# Designing a minibinder against 7,8-dihydroneopterin aldolase

A tyrosine in a short helix marks this site on 7,8-dihydroneopterin aldolase from Bacteroidota. Its ring offers a surface to pack against, and its hydroxyl can form hydrogen bonds. Facing it is a helical minibinder of 93 residues.

Target sequence: MGRIILKGMQFKSHIGVYDFEQQYGNNFRVDIEVESDIVNGATDQLEATIDYSSIYSITQGVMEQPCKLIEFAAKNIMDRLVAAQLTGTYTKVIVTKLHPPLGSAVEEVSIALEWTKKVL

Starting binder: SAQLRREVAEARATMDAMIEDLRTRIRKGREERAAAGSISPRDLQTLKAFFAHVQGAHIDISATLARVGDPGDDAKLREFRRLIEELERVINQ

Predicted starting complex, target first:
Amino acid sequence: MGRIILKGMQFKSHIGVYDFEQQYGNNFRVDIEVESDIVNGATDQLEATIDYSSIYSITQGVMEQPCKLIEFAAKNIMDRLVAAQLTGTYTKVIVTKLHPPLGSAVEEVSIALEWTKKVL
Amino acid sequence: SAQLRREVAEARATMDAMIEDLRTRIRKGREERAAAGSISPRDLQTLKAFFAHVQGAHIDISATLARVGDPGDDAKLREFRRLIEELERVINQ
């Protein structure tokens, strides 16, 4: 059981409730962790791992779309990862707005969503 | 490099747009205060959020433009900073 971690994916995205955030954008960081049984180094085959290039492409596609809430962007990333079967047994998605319009006392605001595969 | 030229062009365009936006919001804030005696709590919250946003943008834009060091940018950077300070005064009245 291993984890693939995409850490520090950076985006300038038009996500926020204020009109100026929609117009000018904000800087974001996205972190994604996927735990899976197939992530174990048993073979040197691409098919035997989680396709982290596809994880990045999905994340980029969501972050390119304007929306109001960072929660909605994070949910969209998670939903698309689930639909693409990229979530393994456990996935965590963290979307962070850097320097939100709350003043210098707040460096960043994050939403973290977790997904766990149901065991039947 | 072509990437740096694009980043600088984007920073200049953003700065130009924010300068005009600052002028508009400063004027509207002063007009509201003159007409109603004060800026509404909702409008004041929006001005404060915009002030925080443009302070961050000024830092990022200044850093990007400094990589080229074109003296032609200096007057606009000073005007941008002046308008941010003026917005702060509108907020704090």
């Amino acid at each position: 059981m291993g984890r693939i971690i995409l850490k520090g994916m950076q985006f300038k995205s038009h996500i926020g409730v204020y009109d100026f955030e929609q117009q000018y954008g904000n800087n974001f960081r996205v972190d994604i962790e996927v735990e899976s049984d197939i992530v174990n180094g048993a073979t040197d085959q691409l098919e035997a791992t989680i396709d982290y290039s596809s994880i990045y492409s999905i994340t980029q596609g969501v972050m390119e779309q304007p929306c109001k809430l960072i929660e909605f962007a994070a949910k969209n990333i998670m939903d698309r990862l689930v639909a693409a079967q990229l979530t393994g047994t456990y996935t965590k998605v963290i979307v962070t707005k850097l320097h939100p319009p709350l003043g210098s006392a707040v460096e960043e605001v994050s939403i973290a969503l977790e997904w766990t595969k149901k065991v039947l | 490099s072509a990437q740096l030229r694009r980043e600088v062009a984007e920073a200049r365009a953003t700065m130009d747009a924010m300068i005009e936006d600052l002028r508009t919001r400063i004027r509207k804030g002063r007009e509201e205060r003159a007409a109603a005696g004060s800026i509404s709590p909702r409008d004041l919250q929006t001005l404060k959020a915009f002030f925080a946003h443009v302070q961050g943008a000024h830092i990022d834009i200044s850093a990007t433009l400094a990589r080229v060091g074109d003296p032609g940018d200096d007057a606009k950077l000073r005007e941008f900073r002046r308008l941010i300070e003026e917005l702060e005064r509108v907020i704090n009245q």

That tyrosine is the target's Y24. From the binder's first helix, A17 makes a backbone hydrogen bond to it, M18 lies against it, and D21 both touches and hydrogen-bonds to it. Binder R25 forms a salt bridge with target D19.

In the binder's second helix, A49 meets target Y18 and F20, F50 meets F20, and A52 rests on target P101. Binder H53 contacts target F20 and Y24 and hydrogen-bonds to the backbone of G25.

All structures and binding effects here are computed, and only experiments could confirm them. Each mutant changes the binder and is compared with the working design, the best one so far.

## Mutant 1: A17→I, Q45→I, A52→L

What happens with isoleucines at 17 and 45 and a leucine at 52?

Prediction: Affinity falls sharply, and the changes are dropped. I17 lies against target Y24 but loses alanine's backbone hydrogen bond. Position 45 still only grazes target Y18, while L52 extends beyond target P101 to L102 and G103. The lost bond or crowding at that loop may outweigh the added hydrophobic contact.

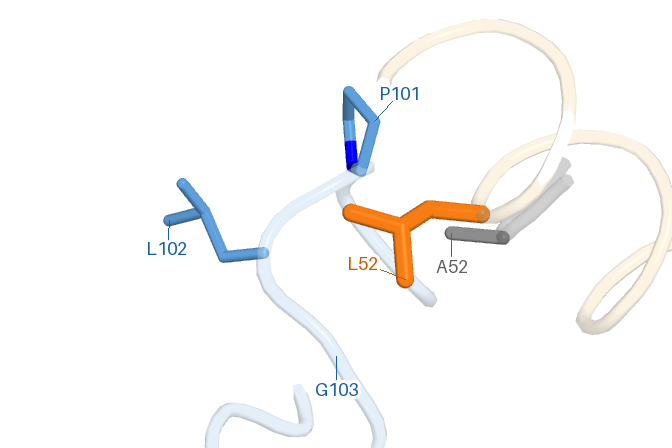
A52→L beside target P101, L102 and G103, with the old side chain gray, the new one orange and target residues blue. These views use one predicted model apiece and draw its polar contacts as dashes; the discussion ignores those that don't recur across predictions.

## Mutant 2: T14→N, D21→P, A52→R

How do asparagine, proline and arginine fare at these positions?

Prediction: The mutant is far inferior by the score and cannot be placed reliably on the target. T14 only brushed target Y24, but D21 hydrogen-bonded to it. Proline cannot supply that bond and tends to disrupt helices, making it a suspect, along with the long arginine where alanine met target P101.

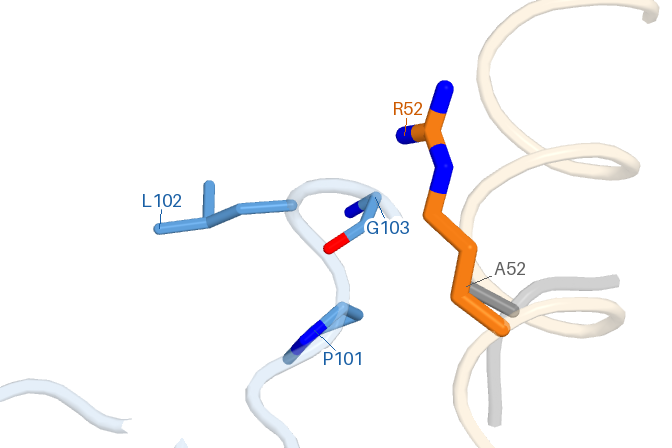
A52→R with target P101, L102 and G103.

## Mutant 3: D21→F, Q45→R, A49→I

Suppose we try phenylalanine at 21, arginine at 45 and isoleucine at 49?

Prediction: Affinity drops steeply, and the binding arrangement becomes uncertain. Phenylalanine lacks the carboxylate with which D21 engaged target Y24, and branched isoleucine may not fit where A49 met target Y18 and F20. Q45 had little contact to lose.

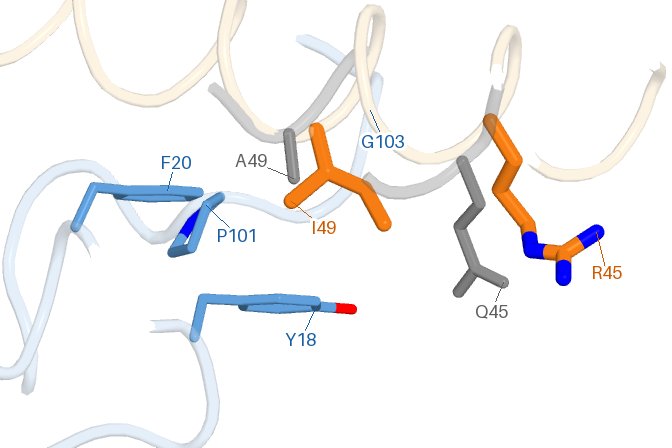
A49→I and Q45→R with target Y18, F20, P101 and G103.

## Mutant 4: D21→W, A52→M

What do tryptophan at 21 and methionine at 52 bring?

Prediction: They bring a large fall in affinity, with no dependable model of the complex. A big ring replaces the small polar partner of target Y24, and a long chain replaces the methyl group against target P101. Either could be responsible.

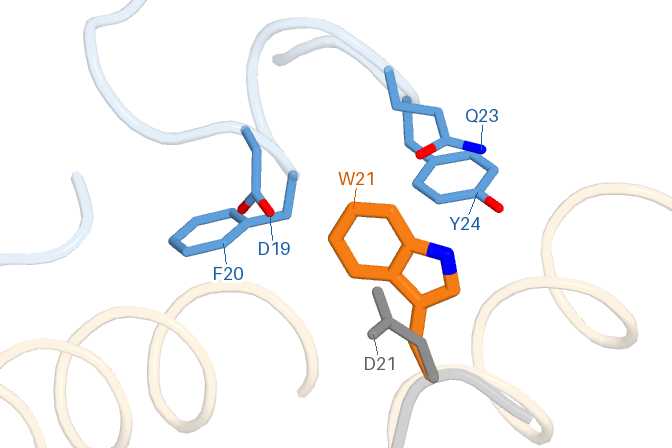
D21→W with target D19, F20, Q23 and Y24.

## Mutant 5: Q45→N, F50→V, A52→G

What if all three side chains get smaller?

Prediction: By the score this mutant is much inferior, and its position on the target is unresolved. Valine has less reach than the F50 ring that met target F20. Glycine removes the methyl group at target P101 and may loosen the helix. Both seem likelier causes than shortening the peripheral Q45.

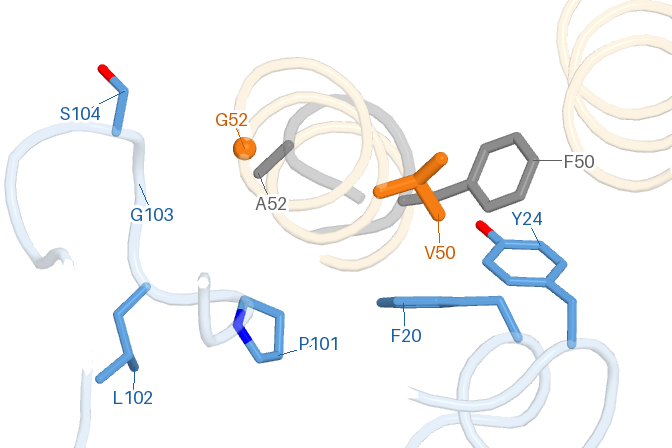
A52→G and F50→V with target F20, Y24, P101, L102, G103 and S104.

## Mutant 6: R25→Y, F50→Y

Can tyrosine stand in for both an arginine and a phenylalanine?

Prediction: Affinity falls a long way, and no trustworthy bound structure emerges. Neutral tyrosine cannot reproduce R25's salt bridge with target D19, and Y50 adds a polar hydroxyl to a ring that lay against target F20. The starting binder remains the working design.

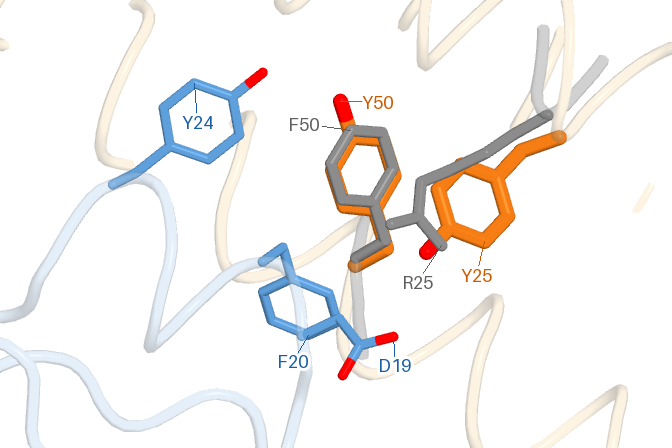
F50→Y and R25→Y with target D19, F20 and Y24.

## Mutant 7: Q45→K, H53→F, R81→K

What follows from two new lysines and a phenylalanine at 53?

Prediction: Affinity rises, and all three changes enter the working design. F53 keeps histidine's contacts with target F20 and Y24 while giving up the hydrogen bond to the G25 backbone. K45 still just skims target Y18, and position 81, in the third helix, has no consistent contact before or after. A more hydrophobic ring among the target's aromatics is a plausible explanation, though that change is not tested alone.

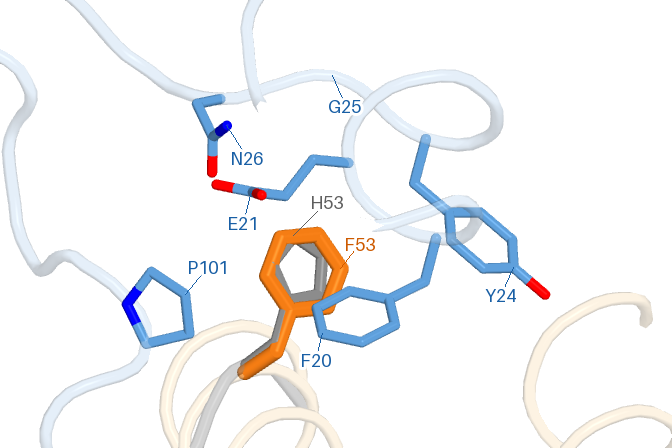
H53→F with target F20, E21, Y24, G25, N26 and P101.

## Mutant 8: R33→I, G56→R

What if position 33 loses an arginine and position 56 gains one?

Prediction: Affinity rises strongly, and both changes are carried forward. G56, in the second helix, had no lasting contact, whereas R56 lies against target H99 and hydrogen-bonds to it. Replacing glycine may also steady the helix. Position 33, in the first helix, makes no regular target contact either way, but an indirect contribution cannot be excluded.

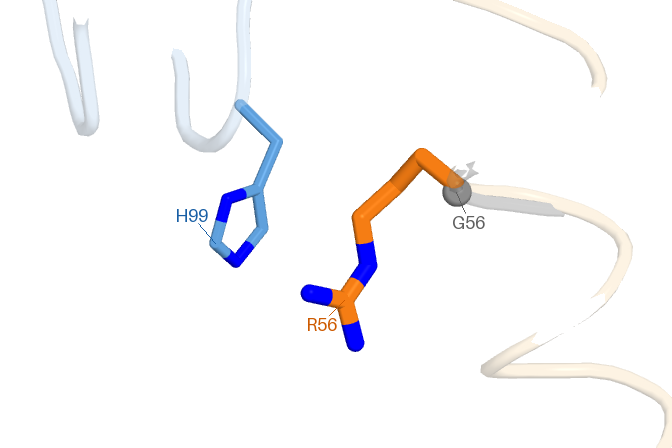
G56→R with target H99.

## Mutant 9: E10→F, A49→L

How does the binder take two larger hydrophobic side chains?

Prediction: The result is inferior by the score and is set aside. F10, in the first helix, gains only a glancing touch on target K12. L49 meets target Y18 and F20 as alanine did. Binder F53 now reaches target P101, but binder T46 loses the working design's contact with Y18, hinting that leucine shifts the helix.

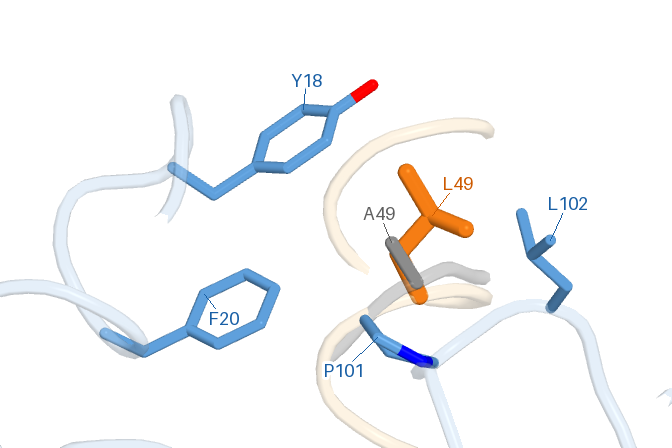
A49→L with target Y18, F20, P101 and L102.

## Mutant 10: F51→H, R56→Q

Where do histidine at 51 and glutamine at 56 leave us?

Prediction: Affinity is about unchanged, so the working design stands. Neither residue at 51 engages the target consistently. Q56 still rests against target H99 but lacks arginine's hydrogen bond, which suggests that the bond is dispensable.

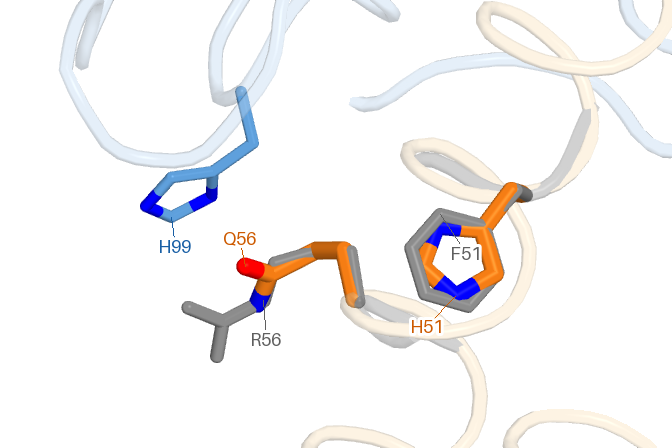
R56→Q and F51→H with target H99.

## Mutant 11: R25→E, T46→L, A49→V

What comes of reversing the charge at 25 while adding leucine at 46 and valine at 49?

Prediction: Affinity falls, and none is kept. E25 loses the salt bridge to target D19, whose negative charge it now shares. L46 retains contact with target Y18, V49 adds P101 to Y18 and F20, and binder T14 and A17 settle against target Y24. These additions apparently fail to offset the lost charge pair or the bulk at 49.

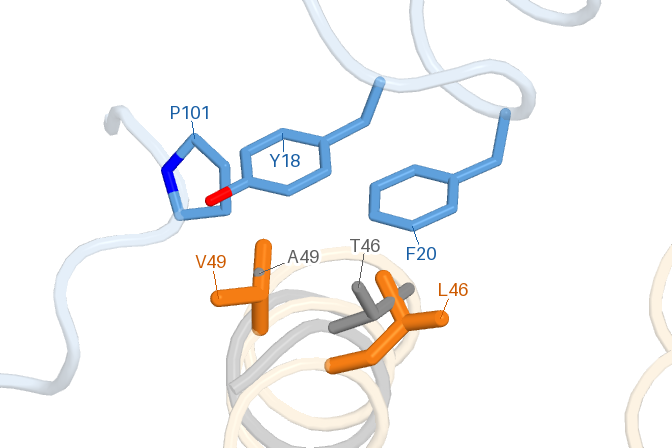
A49→V and T46→L with target Y18, F20 and P101.

## Mutant 12: K45→D, F53→Y

Do aspartate at 45 and tyrosine at 53 make a difference?

Prediction: The score puts this mutant roughly level with the working design, which stays. F53 touches target F20, E21 and Y24 in that design. Y53 keeps F20 and Y24, drops E21 and restores the hydrogen bond to the G25 backbone, while binder T46 slips off target Y18. D45 hardly meets Y18, like the lysine before it, which may be why reversing the charge is tolerated.

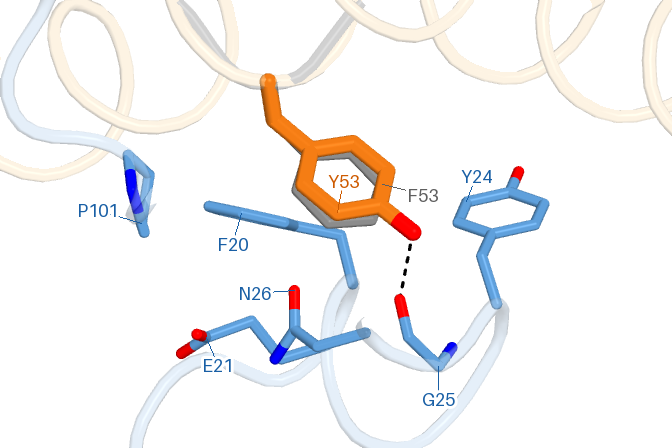
F53→Y with target F20, E21, Y24, G25, N26 and P101.

## Mutant 13: R56→Q, G72→A

What about glutamine at 56 paired with alanine at 72?

Prediction: Affinity holds about steady, and the pair is not adopted. Position 72, in the third helix, has no stable target contact with either residue. Q56 again touches target H99 without the hydrogen bond. Any benefit from position 56 therefore seems to come from packing or from replacing glycine.

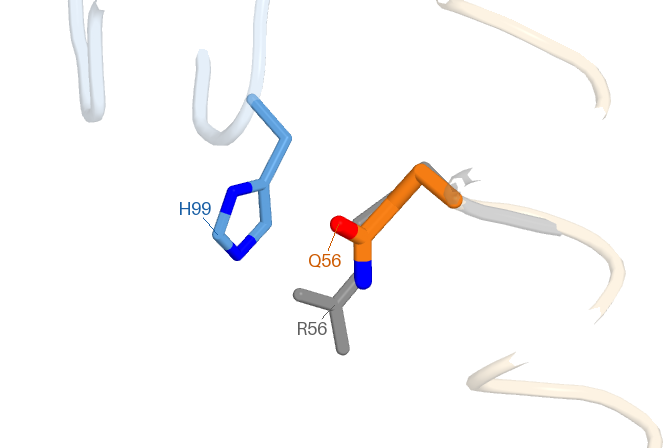
R56→Q with target H99.

## Mutant 14: A49→K, A52→R

How do two long, positive side chains compare with two alanines?

Prediction: They are inferior by the score, so the alanines stay. K49 keeps target Y18, trades F20 for P101 and hydrogen-bonds to the P101 backbone. R52 extends from target P101 to G103, and binder T46 loses Y18. Long, charged chains may be hard to accommodate where the helix comes so close to the target.

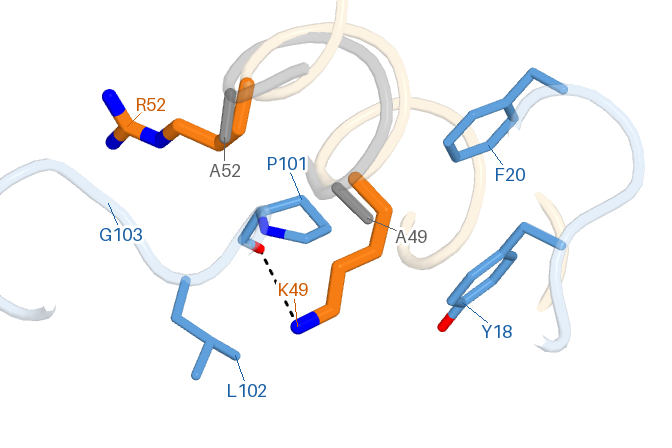
A49→K and A52→R with target Y18, F20, P101, L102 and G103.

## Mutant 15: M18→E, F50→L

What is the effect of glutamate at 18 and leucine at 50?

Prediction: Affinity declines, and both are discarded. E18 still touches target Y24, and L50 still touches target F20. Binder A17 gains packing against Y24, while binder A49 loses F20. Although the partners are similar, a carboxylate probably suits the tyrosine ring less well than methionine, and leucine may cover F20 less well than phenylalanine.

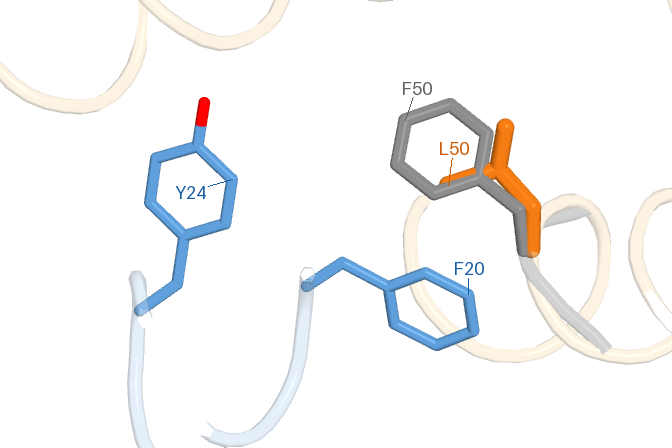
F50→L with target F20 and Y24.

## Mutant 16: T14→P, A49→V, D60→N

Where does this mix of proline, valine and asparagine lead?

Prediction: Affinity falls, leaving the working design in place. Positions 14 and 60 remain at the fringes of target Y24 and N27, respectively. V49 again adds target P101, and binder A17 leans against Y24. The contacts do not explain the decline, though proline in the first helix or crowding by valine could.

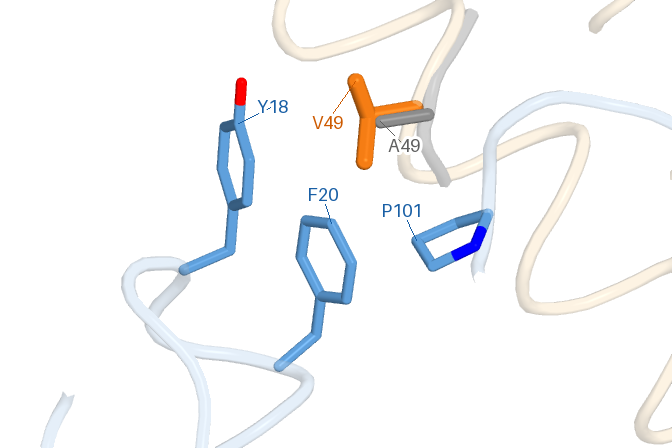
A49→V with target Y18, F20 and P101.

## Mutant 17: A49→Y, A52→G

What if one alanine grows to tyrosine while the other shrinks to glycine?

Prediction: The score rates the pair inferior, and it is not retained. Y49 touches target Y18, F20, E21 and P101 and hydrogen-bonds to E21 and K97, while G52 nearly loses P101. The wider reach does not pay off, perhaps because the ring strains the fit or glycine weakens the helix.

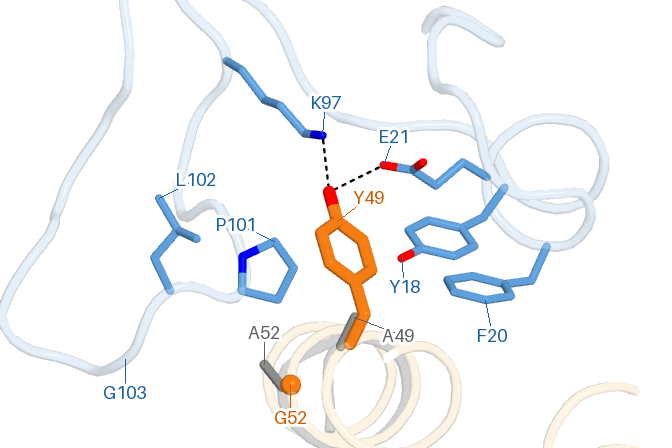
A49→Y and A52→G with target Y18, F20, E21, K97, P101, L102 and G103.

## What this target wants

The best design is mutant 8, carrying R33→I, Q45→K, H53→F, G56→R and R81→K. Its predicted affinity is far above that of the starting binder, and its interface is modelled with confidence.

Final binder: SAQLRREVAEARATMDAMIEDLRTRIRKGREEIAAAGSISPRDLKTLKAFFAFVQRAHIDISATLARVGDPGDDAKLREFKRLIEELERVINQ

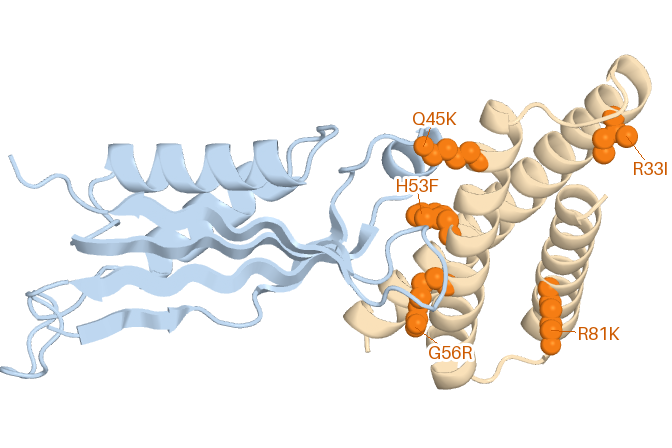
The final complex, with the target pale blue, the binder pale orange and side chains that differ from the start as orange spheres.

Because changes always come in groups, preferences at single positions are inferences. The predictions favor aromatic side chains against target F20 and Y24: phenylalanine at binder position 50, and phenylalanine or tyrosine at 53. On the first helix, they favor A17, M18 and D21 around target Y24, with a positive R25 opposite target D19.

On the second helix, they favor alanine at 49, against target Y18 and F20, and at 52, against target P101. Every mutant that replaces either is inferior by the score, even when it adds contacts. Position 56 appears to want a side chain that reaches target H99, with arginine and glutamine performing alike. Binder T46 adds contact with target Y18, while position 45 seems to accept either charge.

The predictions argue against extra bulk at 49 and 52, glycine at 52, proline in the first helix, and giving up the polar pairings at 21 and 25.